A minibinder against a Legionella molecular chaperone

The starting design was a helical minibinder of 77 residues, lying along a leucine-rich helix of its target, a molecular chaperone from Legionella.

Target sequence: MGNKQVITGLLVDENHTVSFIEVCEKYDISEELLQGMLEQGLFSHPPKDVKNLQIDYAMVRRIQSAKRLQQDLGVNIPGVVLVLELLEELEQLRSELSILQRHMEMPE

Starting design: ETFVERIERYEERIRRIMGPDPGARVLVDAVSEMISEIEANPVAQRNPEMRASRRALRRLRRVLERYDARARAAAAQ

All structures and binding effects described here were computed, not measured.

Binder Y10, I14, L27, V31, M34 and I38 covered a hydrophobic stripe running from target L82 to L97. Alongside it, binder R6, R13 and E37 formed salt bridges with target E89, E85 and R94, respectively. Each trial mutated the running best, initially this design, and was compared with it.

Trial 1 combined I17V, E37W and I38L. Binder I17 had touched target P78 and hydrogen-bonded through its backbone to N76, E37 had paired with target R94, and I38 had rested on target L90, L93, R94 and L97. Predicted binding improved, and all three mutations were kept. V17 retained only target P78, while W37 covered target L97, which L38 only grazed. Hydrophobic coverage may have outweighed the lost salt bridge, but the effects were not separated.

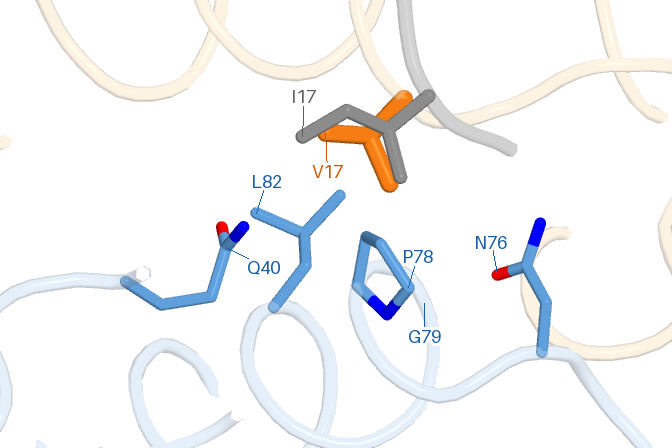
I17V near target N76, P78 and L82, with the old side chain gray, the new one orange and target residues blue. Here and below, any dashes link polar atoms that lie close in one sampled model; the discussion ignores those that don't recur across predictions.

Trial 2 made I7W, M18L and A30G, at positions that had lightly touched target L86, L82, and L87 with L90, respectively. The predicted effect was strongly negative. No reliable pose emerged; crowding by tryptophan or loosening of helix 2 by glycine is plausible.

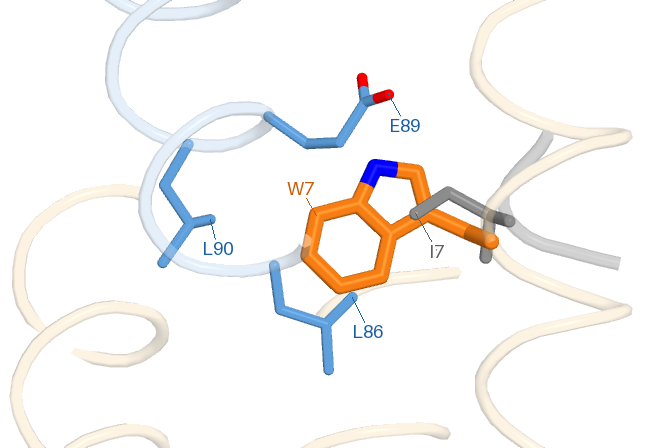
I7W near target L86, E89 and L90.

Trial 3 tested R6Q, replacing the arginine paired with target E89. This was predicted to destabilize the complex greatly, and the binder's placement became uncertain. Shorter, neutral glutamine cannot form a salt bridge, so the charge pair probably mattered.

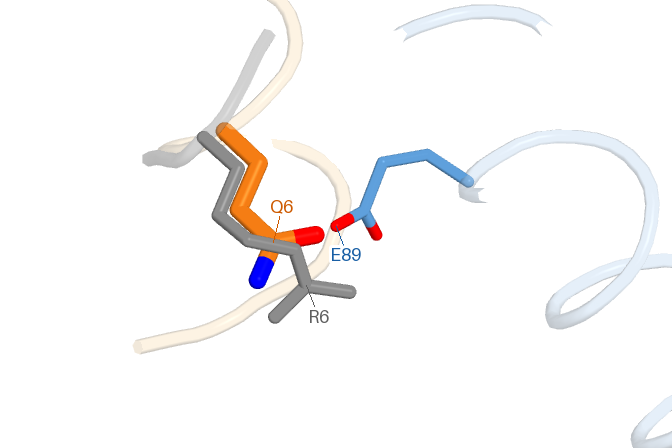
R6Q beside target E89.

In trial 4, Y10E replaced a ring that lay against target L82, E85, L86 and E89 and hydrogen-bonded to the E85 backbone. It was expected to hurt badly. The new contacts were unresolved, but glutamate would likely cover the leucines poorly and repel the target's glutamates.

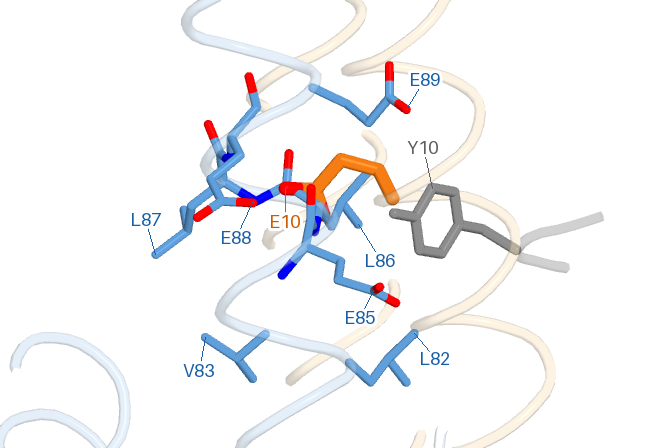
Y10E overlaid on the earlier pose, with target L82, E85, L86 and E89.

Trial 5 introduced A30V, P42E and A44G. Binder A30 had grazed target L87 and L90, P42 had no lasting partner, and A44 had touched target L97. Predicted binding was reduced. Although V30 reached target L87, binder L27 lost target L86 and L87, and G44 scarcely met target L97. The lost packing may have outweighed the gains.

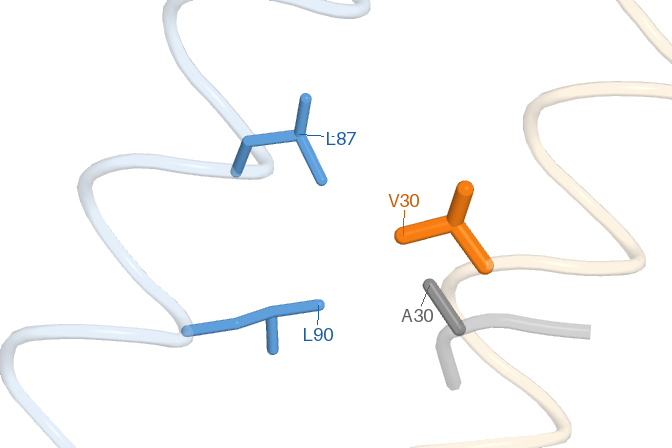
A30V near target L87 and L90.

Trial 6 combined I7V, V43I and L60P. Binder I7 had brushed target L86, L60 had rested on it, and V43 had contacted target L100, Q101 and M104. The predicted effect was very negative, leaving no dependable pose. Proline may have broken helix 4, though it was not tested alone.

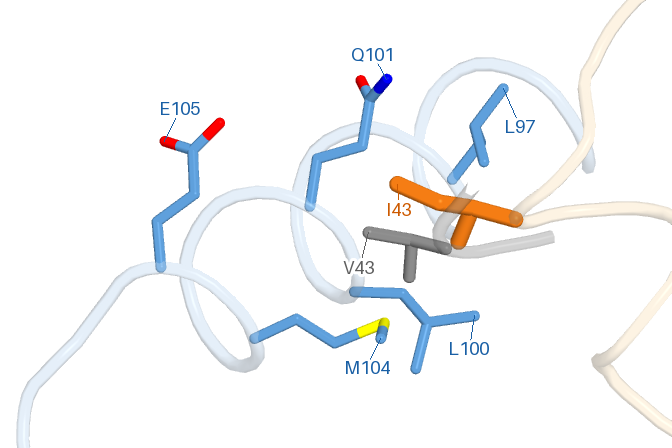
V43I near target L100, Q101 and M104.

Trial 7 made F3L, N41F and P42G. Binder F3 had touched target E89 and L93, N41 had touched target L97, and P42 lacked a steady contact. Predicted binding fell sharply. L3 now met target E96 and L97, and F41 met target Q101, while binder R13 and D21 lost target L82 and V75. This suggests that the binder slid along the helix into a poorer fit.

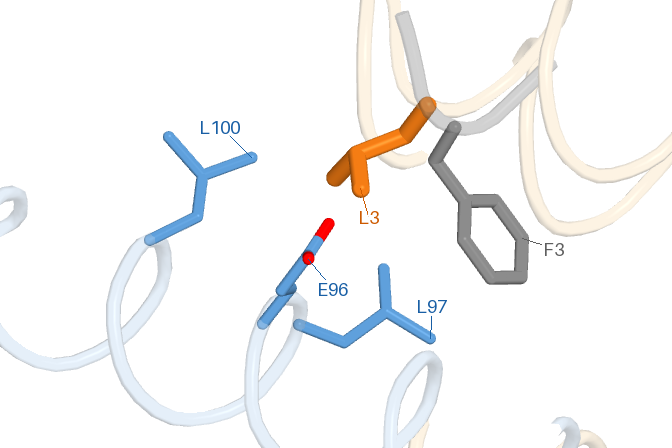
F3L near target E96, L97 and L100, with the old binder overlaid on the new pose.

Trial 8 tested L27Y, where leucine had lain against target V83, L86 and L87. The mutation was predicted to stabilize the complex and joined the running best. Y27 covered target L82, V83 and L86 and hydrogen-bonded to the G79 backbone. Binder Y10 and P20 gained hydrogen bonds to target L82 and N76, so polar anchoring may have compensated for some packing lost elsewhere.

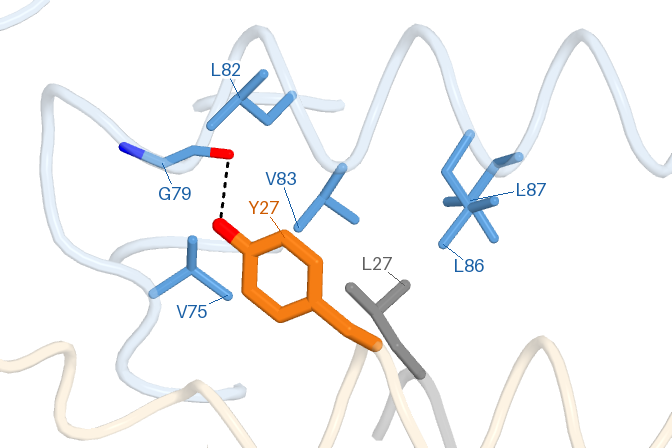
L27Y among target G79, L82, V83 and L86.

Trial 9 brought together F3L, A44W and L57M. Binder F3 had contacted target E89 and L93, while A44 and L57 had touched target L97 and L90. The set was expected to hurt greatly and gave no trustworthy pose. Tryptophan may have been too bulky, and F3L, shared with trial 7, was also suspect.

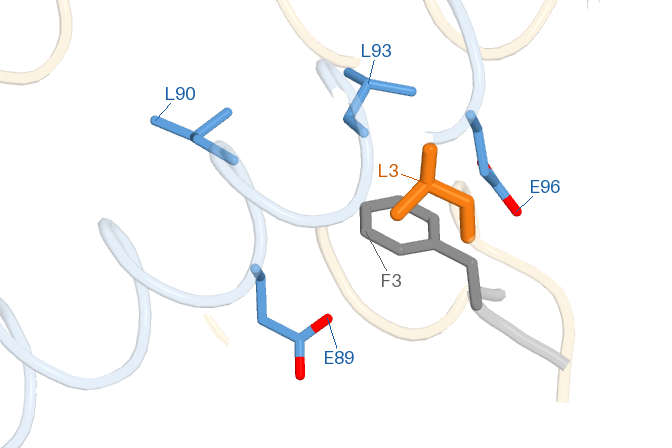
F3L near target E89 and L93.

Trial 10 made Y10F, Y27F and N47R. The tyrosines had hydrogen-bonded to the target backbone at L82 and G79, and binder N47 had touched target L100. Predicted binding was much reduced. Both rings still packed, but their hydrogen bonds vanished, as did those from binder P20 and D21 to target N76; R47 only skimmed target L100. The hydroxyls may have helped position the binder.

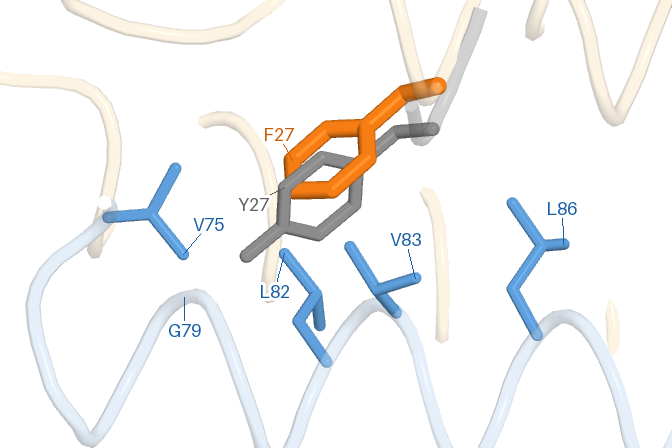
Y27F near target G79, L82, V83 and L86.

Trial 11 paired Y10F with V17A and V31A. Binder Y10 had covered target L82 and L86, with V17 grazing the former and V31 touching the latter. Strong destabilization was predicted, with no clear placement. Losing a hydroxyl while shrinking hydrophobic side chains probably loosened this patch.

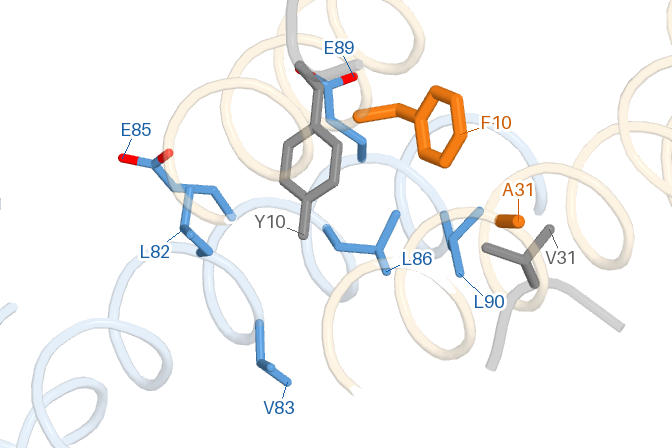
Y10F and V31A overlaid on the earlier pose, near target L82 and L86.

Trial 12 introduced R13Q, D21L and M50D. Binder R13 had paired with target E85, D21 had held target V75 and N76, and M50 had covered target L93, E96, L97 and L100. The predicted effect was severely negative and the pose uncertain. Removing a salt bridge, altering the loop or placing a charge among leucines could each be responsible.

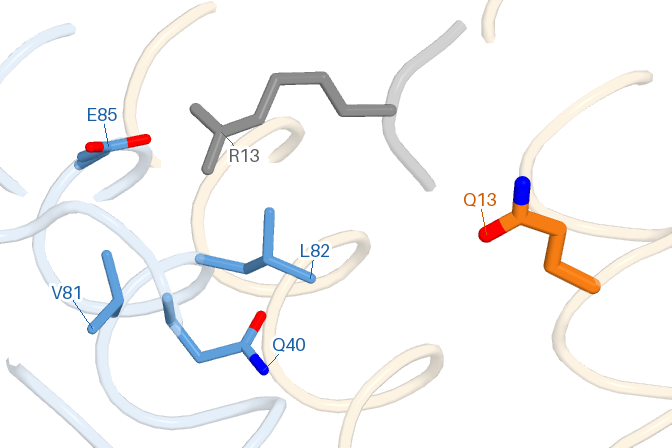
R13Q overlaid on the earlier pose, near target L82 and E85.

Trial 13 tested P22R at the start of helix 2, where proline had brushed target G74 and N76. Predicted binding dropped steeply. R22 only grazed target L73 and V75, and binder P20 and D21 lost their hydrogen bonds to target N76. In this background, arginine apparently disturbed the loop without anchoring itself.

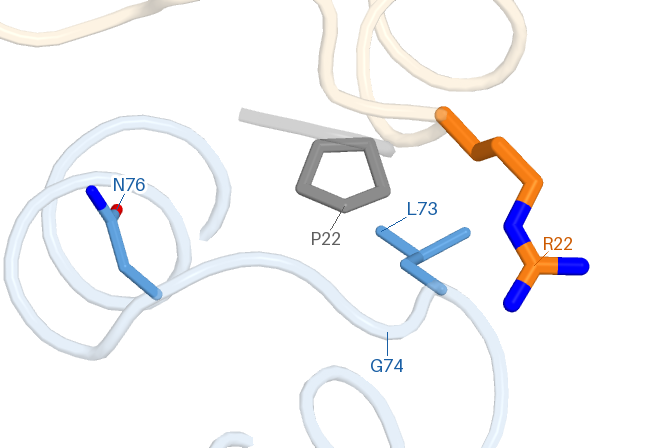
P22R near target L73, G74 and N76.

In trial 14, L38I restored the starting residue where leucine had lightly touched target L93 and L97. It was expected to hurt substantially, and no reliable pose remained. Such faint contacts do not explain the result, although isoleucine might fit poorly beside the acquired W37.

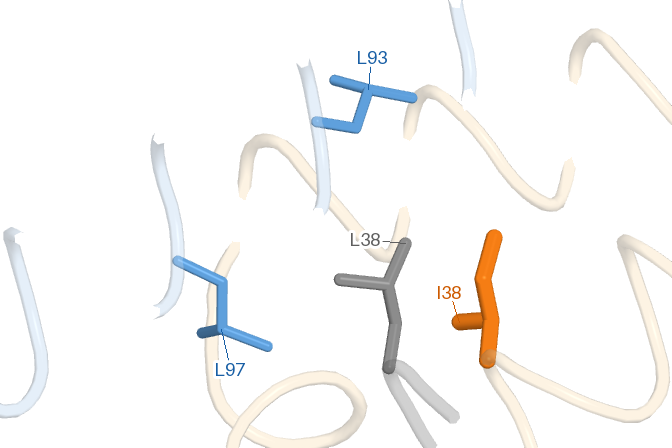
L38I near target L93 and L97.

Trial 15 combined Y10M, P22N and N41H. Binder Y10 had engaged target L82 and L86, P22 had skimmed target G74 and N76, and N41 had touched target L97. These were predicted to destabilize the complex strongly. H41 kept target L97 and N22 hydrogen-bonded to target N76, but binder P20 and D21 lost their bonds there, and M10 lost target L82. Those losses probably dominated.

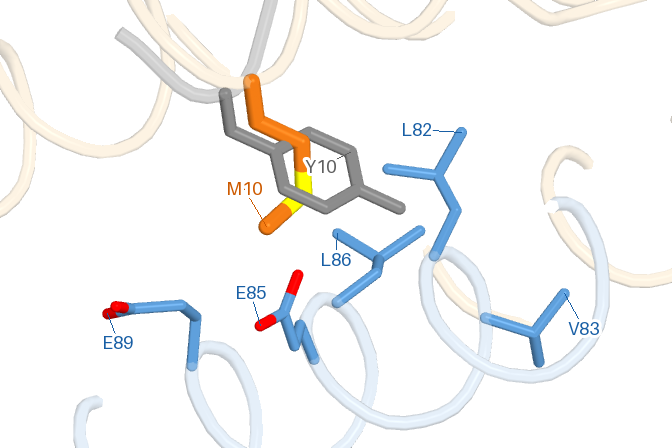
Y10M near target L82, E85 and L86.

Trial 16 made D21T, P22L and L38K. Binder D21 had held target V75 and N76, P22 had grazed the same loop, and L38 had brushed target L93 and L97. Predicted binding was greatly reduced, without a dependable pose. A disturbed loop or a lysine beside leucines may account for it.

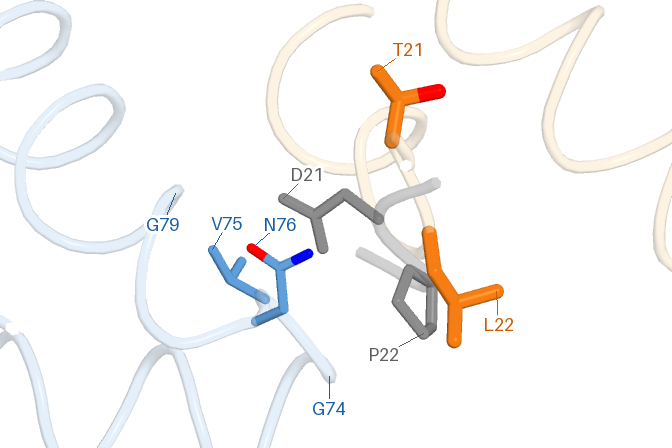
D21T and P22L overlaid on the earlier pose, near target G74, V75 and N76.

Trial 17 combined P22R, Y27L and S36A. Binder P22 had grazed target G74 and N76, Y27 had engaged target G79, L82, V83 and L86, and S36 had no steady partner. The predicted effect was positive, and all three were carried forward. R22 touched target L73 and hydrogen-bonded to the D72 backbone, L27 regained target L87, and Y10 returned to target E85 and E89. Since P22R alone was unfavorable, it seemingly needed L27, helix-favoring A36, or both.

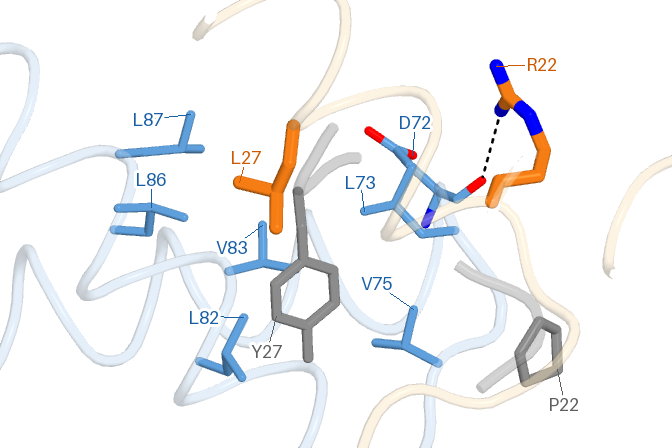
Y27L and P22R near target D72, L73, V83, L86 and L87.

Trial 18 introduced R6Y, L38F and R46Y. Binder R6 had paired with target E89, L38 had skimmed target L93 and L97, and R46 had grazed target M104. They were expected to hurt severely, and placement was uncertain. As trial 3 suggested, losing the salt bridge might suffice.

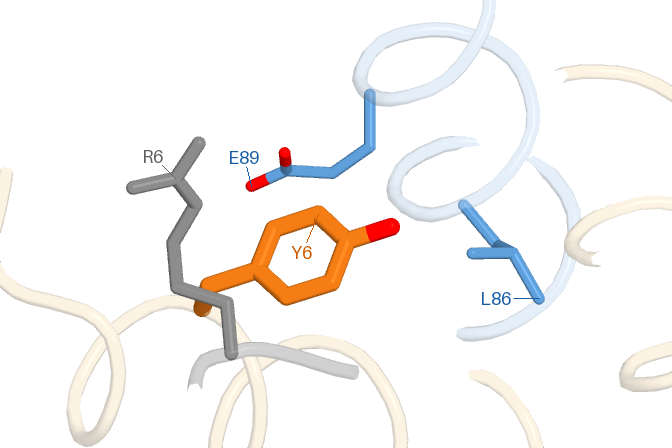
R6Y overlaid on the earlier pose, near target L86 and E89.

The overall best came from trial 17. It carried I17V, P22R, S36A, E37W and I38L, and its predicted binding was far better than the starting design's.

Final design: ETFVERIERYEERIRRVMGPDRGARVLVDAVSEMIAWLEANPVAQRNPEMRASRRALRRLRRVLERYDARARAAAAQ

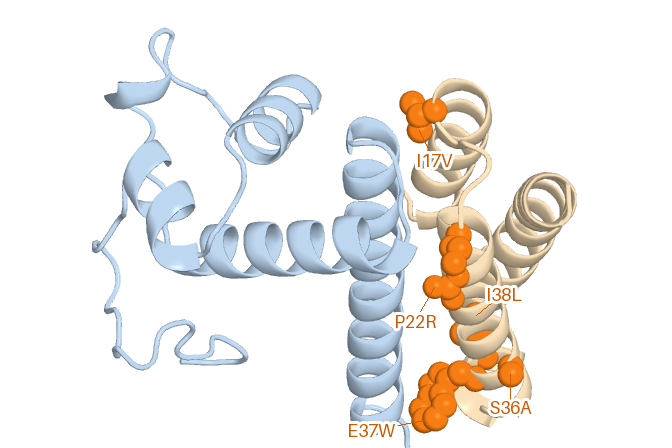
The final complex, with the target pale blue, the binder pale orange and side chains changed from the start as orange spheres.

The predictions favor hydrophobic coverage of the target's leucine stripe, supplied here by binder F3, I14, V17, L27, M34, W37, V43, M50, L57 and L60. At its edge, they favor arginines at binder positions 6 and 13 facing target E89 and E85, with the clearest evidence for R6. Binder position 10 suits tyrosine, which both packs and hydrogen-bonds. Position 27 accepts tyrosine or leucine depending on its surroundings, and position 38 prefers leucine to isoleucine when W37 is present.

They also favor a polar anchor near target D72 to N76, from binder D21 or, with L27 and A36 present, R22. They argue against placing acids opposite the target's glutamates and, more tentatively because those mutations came in groups, against charges on the leucine stripe or new glycines and prolines within the binder's helices.